# Mutating a nanobody against an Aquificae nucleotidyltransferase

The target, a nucleotidyltransferase from Aquificae or possibly one domain of it: MRRRLEEFEKAFYRLMEAVNEAQSELEIDGVIQRFEFTFELAWKALQEHLREEGIICNSPRRCLKEAYKVGLIEDEKVWLKILEDRNLSVHTYDFSTSRAIFDRIKTLYLDAFEKLLQRLKEY

The starting nanobody (VHH), 117 residues long: QVQLQESGGGLVQAGGSLRLSCKASGITFNILMMTWYRQAPGKERELVALILKLGTKTTVDSVKGRFTISRDNVQNTVYLEMNNLKPEDTAVYYCNANLKDSTDDYWGQGTQVTVSS

Co-folded model of the target and the binder:
């Protein structure tokens, strides 16, 4: 059993809980922190899997491109938006931006993470 | 448009069990997440459990081990199995659906659960 995949799964469960319980601005910032951590573990799980297939990638963007090429992710646009929002979240304290990221986590990114998790568990 | 219909509520003795159902109808293919909430008299509505499209799920700590959420995507129905019910579980239970790529929520009318001591 791959260690990065297990870590990704645990982080994803914690993100799901935070999304559903968050109401305040502080709680939404907490969701965004969990999102950043979950994404880190997701792309590291991709990197781990791709390495076993003989594919080397050393950045989130490269690993996402390679994952799309081999069919581990099907919606490249969503995953590139995830990467964009992860990068945006570390540079902003504007709440309207945080709220927009939170809404996309809830309506788009949880679905993308779940699909990747299930795909990786099939191997 | 999605319509949600809860059922399965009622009066039950403490320690008893109930199974709630929430059937979704209408344009259901975009439903991402289905959630059970509850609201006791004089209290704010609170999360109970949620489940995603592929079956990934969680429940809040106060009902962990007692309540189990499940989902049947063929029947477009989500269930809440409630075991070892306590008087503090007395509430109106609401089903909620979130759609992919939309901030709009859909709510059912609620079903009353009453647990007698």
């Amino acid at each position: 059993m791959r260690r990065r995949l297990e870590e990704f799964e645990k982080a994803f469960y914690r993100l799901m809980e935070a999304v559903n319980e968050a109401q305040s601005e502080l709680e939404i910032d907490g969701v965004i922190q969990r999102f950043e951590f979950t994404f880190e573990l997701a792309w590291k799980a991709l990197q781990e899997h791709l390495r076993e297939e003989g594919i080397i990638c050393n950045s989130p963007r490269r690993c996402l491109k390679e994952a799309y090429k081999v069919g581990l992710i099907e919606d490249e646009k969503v995953w590139l938006k995830i990467l964009e929002d992860r990068n945006l979240s570390v540079h902003t304290y504007d709440f309207s931006t945080s709220r927009a990221i939170f809404d996309r986590i809830k309506t788009l990114y949880l679905d993308a993470f779940e699909k990747l998790l299930q795909r990786l568990k099939e191997y | 448009q999605v319509q949600l219909q809860e059922s399965g509520g009622g009066l039950v003795q403490a320690g008893g069990s109930l199974r709630l159902s929430c059937k979704a109808s209408g344009i259901t293919f975009n439903i991402l997440m289905m959630t059970w909430y509850r609201q006791a008299p004089g209290k704010e509505r609170e999360l109970v459990a949620l489940i995603l499209k592929l079956g990934t799920k969680t429940t809040v700590d106060s009902v962990k081990g007692r309540f189990t959420i499940s989902r049947d995507n063929v029947q477009n129905t989500v269930y809440l199995e409630m075991n070892n019910l306590k008087p503090e579980d007395t509430a109106v239970y609401y089903c909620n659906a979130n759609l992919k790529d939309s901030t709009d929520d859909y709510w059912g009318q609620g079903t009353q659960v009453t647990v007698s001591s």

The site is mostly helical, with hydrophobic target residues such as Phe12 and Met16 among charged ones such as Glu17, Asp111, Glu114 and Lys115. Numbering is sequential along each chain, not by an antibody scheme.

Every structure and binding effect described here is computed, not measured. Each design is compared with the parent, the best design up to that point.

## Design 1: G55P

The G55P variant shows greatly reduced predicted binding. In the parent, the backbone of CDR2 Gly55 hydrogen-bonds to target Glu114, while the variant has no reliable pose. Proline lacks an amide hydrogen and restricts the backbone, so it probably disrupts both this bond and the loop's shape.

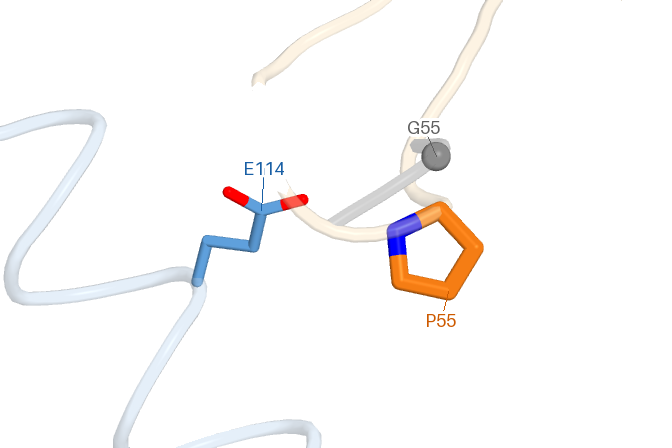
G55P beside target Glu114, with the old residue in gray, the new one in orange and the target in blue. Here and below, any dashes link polar atoms that lie close in one sampled model; the text counts only contacts that most of the models share.

## Design 2: L32A

Introduce L32A and the result is a decline in predicted binding. CDR1 Leu32 rests against target Thr107 and Asp111. The variant cannot be placed with confidence, but alanine is likely too short to reach them.

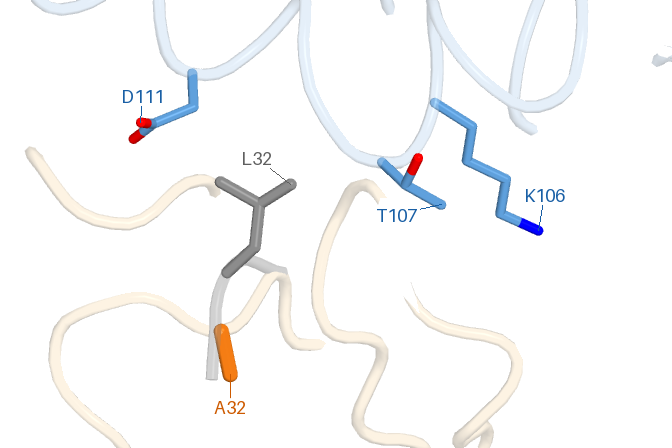
L32A laid onto the parent's pose, near target Lys106, Thr107 and Asp111.

## Design 3: T58S

Swap in T58S and the nanobody is expected to bind much like the parent. CDR2 Thr58 both touches target Glu17 and hydrogen-bonds to it. Serine keeps the bond and loses the packing, which suggests that the threonine methyl contributes little. The parent keeps threonine.

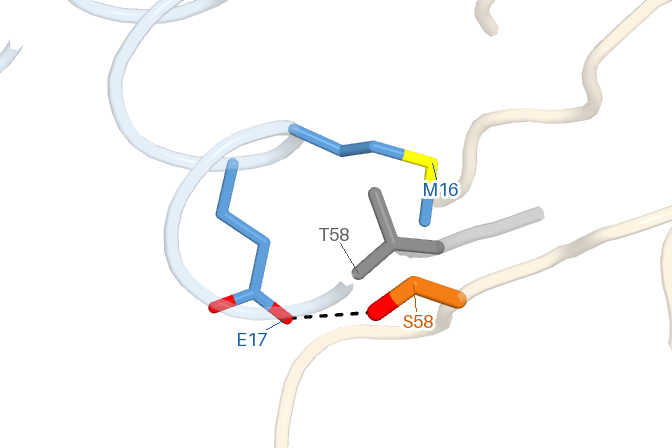
T58S near target Met16 and Glu17.

## Design 4: L99H

L99H leaves the modelled hold on the target looser. CDR3 Leu99 only grazes target Thr107, and the histidine variant has no dependable pose. So faint a contact does not explain the loss.

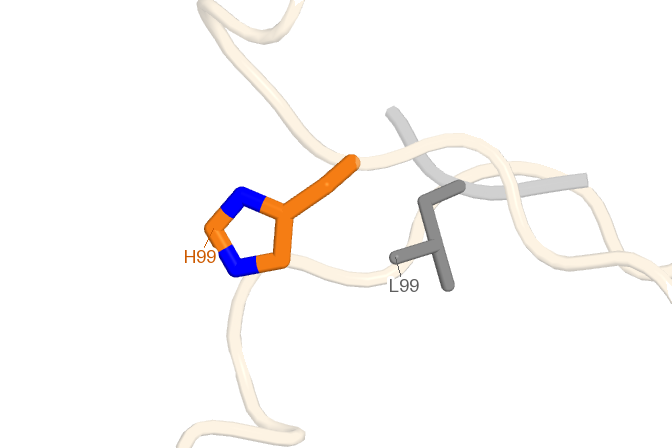
L99H, with no target residue close enough to be drawn.

## Design 5: T58R/S102N

The T58R/S102N variant shows reduced predicted binding. In the parent, Thr58 bonds to target Glu17 and CDR3 Ser102 brushes target Thr107. Arginine might seem a natural partner for glutamate, but no trustworthy pose emerges, and either mutation could be responsible.

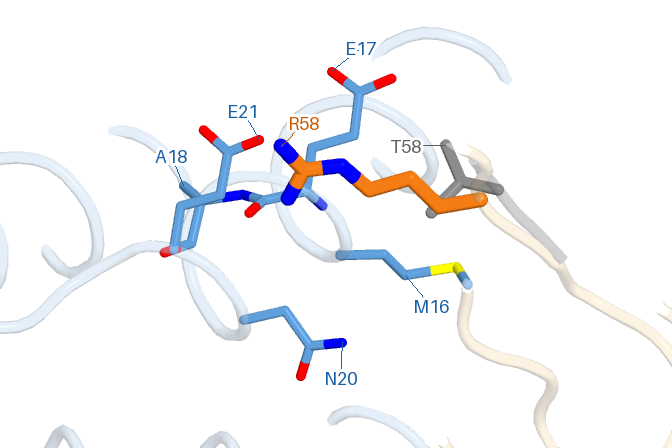
T58R laid onto the parent's pose, near target Met16, Glu17, Asn20 and Glu21.

## Design 6: L52I

Introduce L52I and computed binding declines. CDR2 Leu52 nestles against target Phe12, Met16 and Glu114, whereas the variant's placement is uncertain. Isoleucine is equally large and hydrophobic but branches nearer the backbone, so this patch seems sensitive to shape.

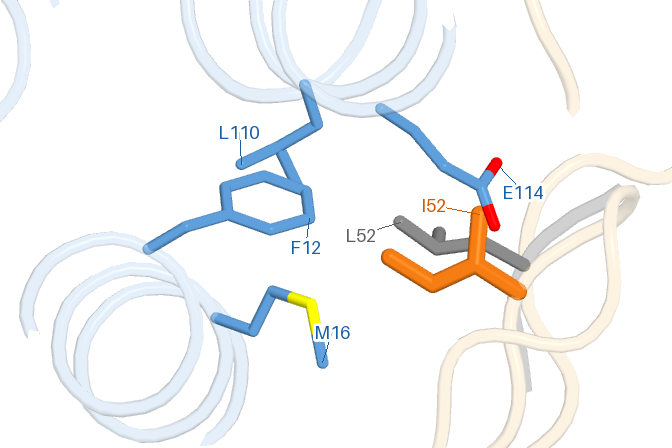
L52I among target Phe12, Met16, Leu110 and Glu114.

## Design 7: L54R/K100N

Swap in L54R/K100N and predicted binding stays about level with the parent's. CDR2 Leu54 lies along target Glu114, Lys115 and Gln118, with a backbone hydrogen bond to Glu114. Arginine keeps that packing, bonds through the backbone to Gln118 instead, and forms salt bridges with target Asp111 and Glu114, though it sits near the positive Lys115.

CDR3 Lys100 gives up its own salt bridge to Asp111 and its unfavorable closeness to Lys115, and the asparagine only skims target Thr107 and Leu108. The binder also loses the Gly55 bond to Glu114 and the Thr56 contact with target Phe12. Gains and losses may cancel, and neither mutation is kept.

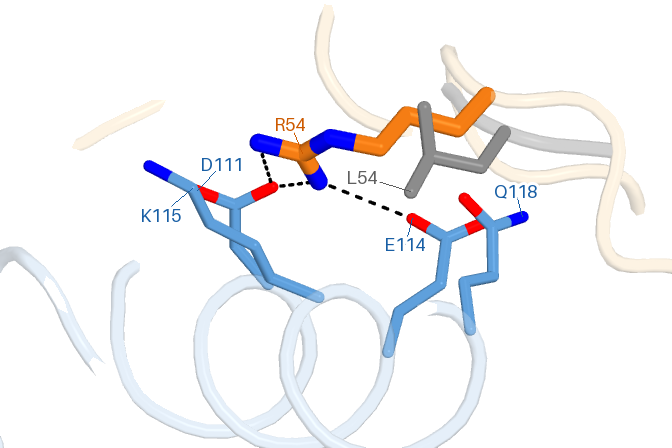
L54R near target Asp111, Glu114, Lys115 and Gln118.

## Design 8: L52K

L52K leaves the predicted hold far looser, with no credible pose. Lysine would bring a charge to where Leu52 meets target Phe12 and Met16. Burying it there probably costs more than the nearby target Glu114 can repay.

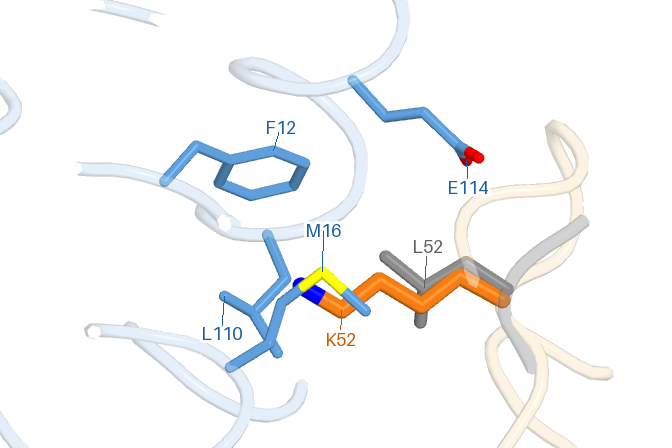
L52K laid onto the parent's pose, among target Phe12, Met16, Leu110 and Glu114.

## Design 9: L32F

The L32F variant shows reduced modelled binding and no well-defined pose. A rigid ring may crowd target Thr107 and Asp111, where leucine fits. Since alanine also fares worse, this position appears to favor an intermediate size.

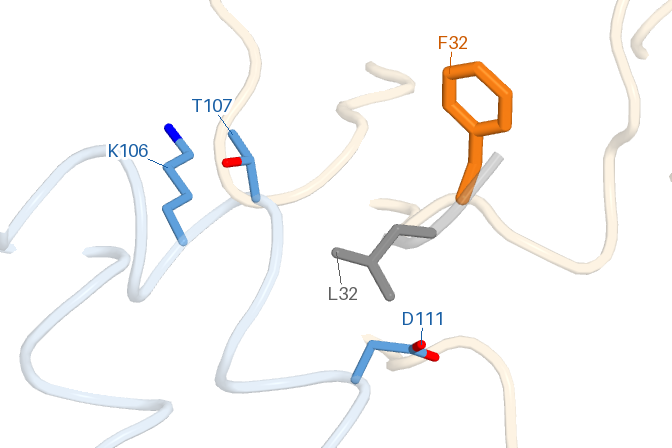
L32F laid onto the parent's pose, near target Lys106, Thr107 and Asp111.

## Design 10: K53R/T56I

Introduce K53R/T56I and predicted binding falls. In CDR2, Lys53 hardly reaches target Glu114, but Thr56 contacts target Phe12, Tyr13, Met16 and Glu114, hydrogen-bonding to the last through both backbone and side chain. Isoleucine has no hydroxyl, a plausible cause, though the pose is unreliable and the mutations are not separated.

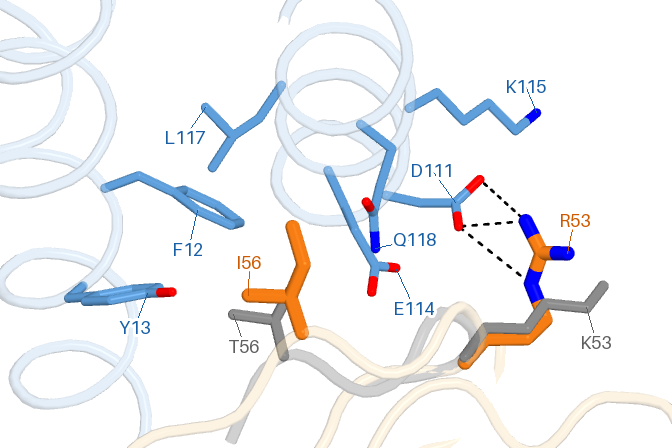
K53R/T56I with target Phe12, Tyr13, Asp111, Glu114, Lys115 and Gln118.

## Design 11: L52G/T56L

Swap in L52G/T56L and the nanobody is predicted to be a weaker binder, with no settled pose. Glycine removes the side chain that covers target Phe12 and Met16, and leucine removes the hydroxyl that bonds to target Glu114. Either loss could account for the result.

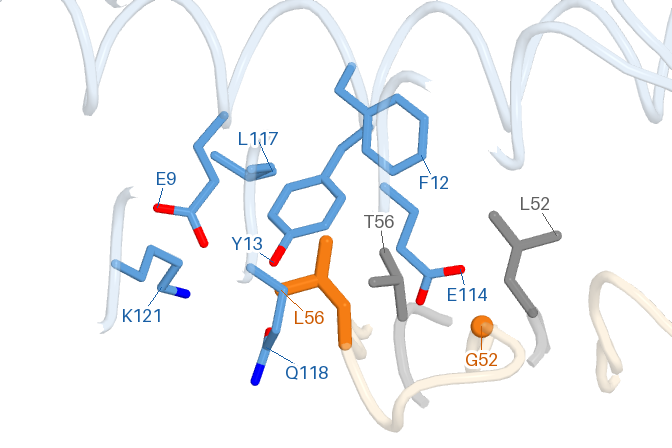
L52G/T56L near target Phe12, Tyr13, Glu114 and Gln118.

## Design 12: L54I

L54I leaves the computed hold looser and the pose in doubt. Branching next to the backbone may disturb how this binder residue lies along target Glu114, Lys115 and Gln118, or strain its backbone bond to Glu114.

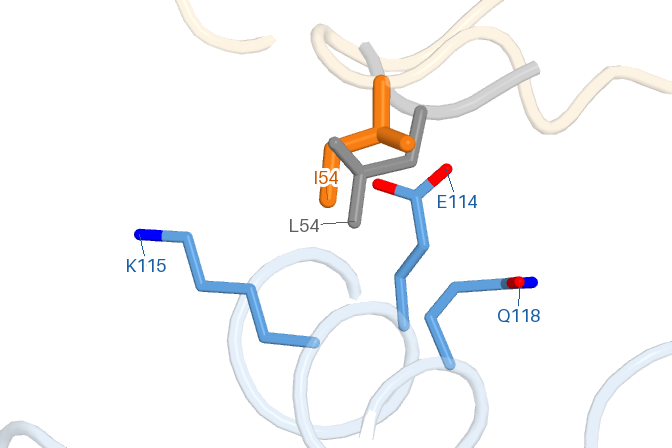
L54I beside target Glu114, Lys115 and Gln118.

## Design 13: L54F

The L54F variant shows reduced predicted binding, again without a firm pose. Leucine, and arginine in design 7, both fit along target Glu114, Lys115 and Gln118. This surface may suit a flexible side chain better than a ring or an early branch.

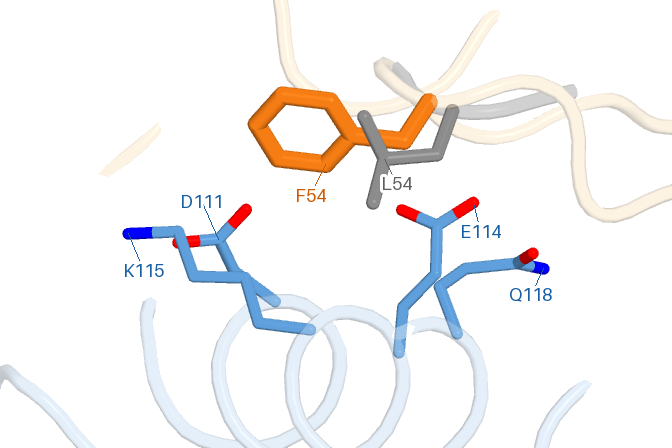
L54F near target Asp111, Glu114, Lys115 and Gln118.

## Design 14: T58Y

Introduce T58Y and predicted binding improves. Tyrosine retains threonine's packing and hydrogen bond with target Glu17 and also reaches target Tyr13. Serine keeps the bond without any gain, so the ring's added contact is the likely benefit. This design becomes the parent.

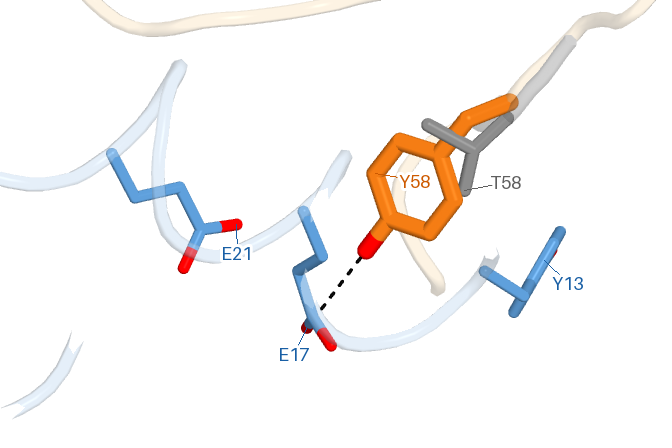
T58Y with target Tyr13, Glu17 and Glu21.

## Design 15: L32Y

Swap in L32Y and the nanobody is expected to be a much weaker binder, with no convincing pose. Tyrosine could in principle bond to target Thr107 or Asp111, but like phenylalanine it is probably too bulky for the space Leu32 fills.

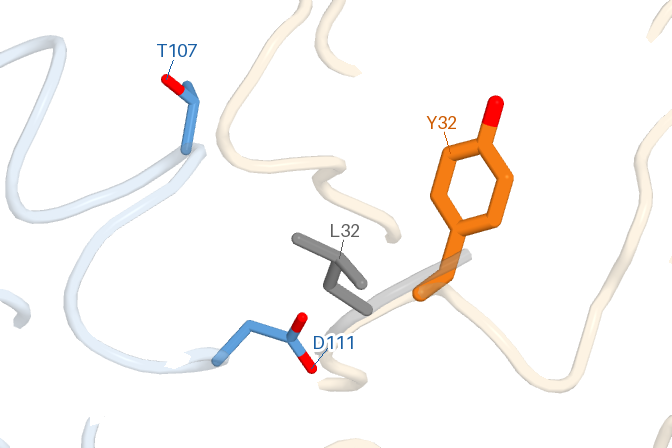
L32Y laid onto the parent's pose, beside target Thr107 and Asp111.

## Design 16: K53R/D101N

K53R/D101N leaves the predicted hold tighter. Where binder Lys53 only grazes target Glu114, arginine forms a salt bridge with target Asp111, despite lying near Lys115. CDR3 Asp101 has a backbone-to-backbone hydrogen bond with target Thr107 and leans on Leu108, while asparagine touches both only lightly.

The salt bridge may help, as may removing a negative charge near an acidic surface, but neither mutation is tested alone. The result also points toward T56I as the problem in design 10. Both mutations join Tyr58 in the parent.

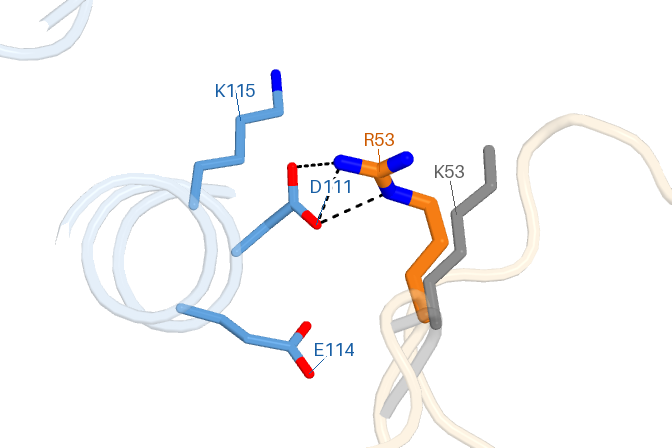
K53R near target Asp111, Glu114 and Lys115.

## Design 17: L50I

The L50I variant shows improved predicted binding and is kept. In CDR2, isoleucine meets target Met16 and Asn20 just as leucine does, so its own contacts do not explain the gain. CDR1 Met33 now reaches target Leu110, which hints at a small repacking.

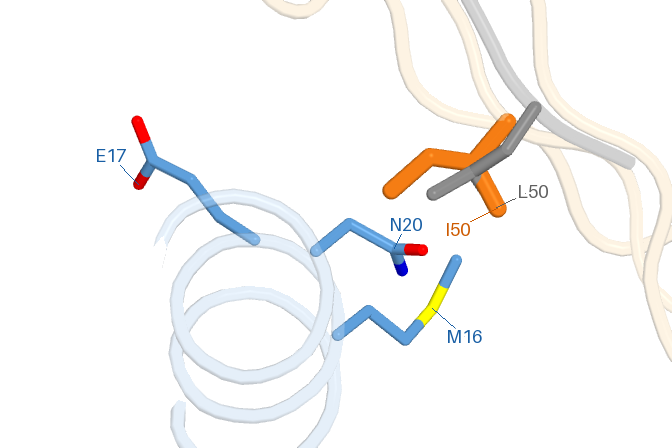
L50I near target Met16, Glu17 and Asn20.

## The best design

The best design carries L50I/K53R/T58Y/D101N: QVQLQESGGGLVQAGGSLRLSCKASGITFNILMMTWYRQAPGKERELVAIILRLGTKYTVDSVKGRFTISRDNVQNTVYLEMNNLKPEDTAVYYCNANLKNSTDDYWGQGTQVTVSS

It is predicted to bind far better than the starting nanobody, and its interface is modelled with confidence. In this model, binder Asn101 makes the backbone bond to target Thr107, and binder Lys100 lies against target Leu108 instead of pairing with Asp111. Framework Tyr37 hydrogen-bonds to target Asn20.

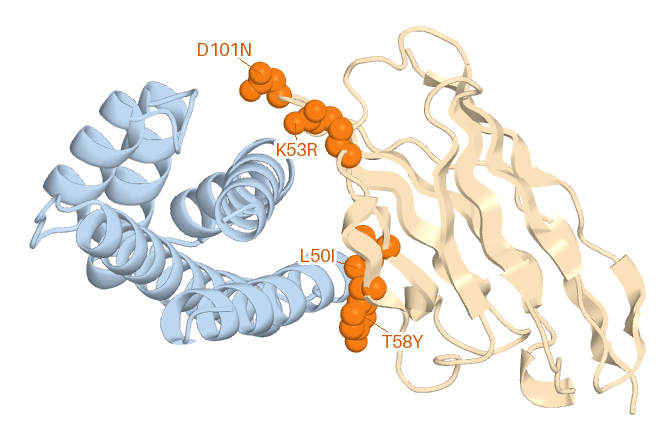
The final complex, with the target in pale blue, the binder in pale orange and the side chains that differ from the start as orange spheres.

## What this target wants from a binder

The predictions favor an interface carried mainly by CDR2. Binder Leu52 and Ile50 cover the target's hydrophobic patch around Phe12 and Met16, and their branching matters: the leucine-to-isoleucine change that helps at 50 hurts at 52. Binder Leu54, Gly55 and Thr56 hold target Glu114 through backbone hydrogen bonds and the threonine hydroxyl.

Around this core, the models favor tyrosine at binder position 58, reaching target Tyr13 while bonding to Glu17, and leucine at 32, against target Thr107 and Asp111. Binder Arg53, which pairs with Asp111, is favored together with Asn101.

They disfavor proline at binder position 55, lysine at 52, alanine or an aromatic ring at 32, isoleucine or phenylalanine at 54, and histidine at 99. Replacing Thr56 with a purely hydrophobic residue also looks unfavorable, though that evidence comes only from paired mutations.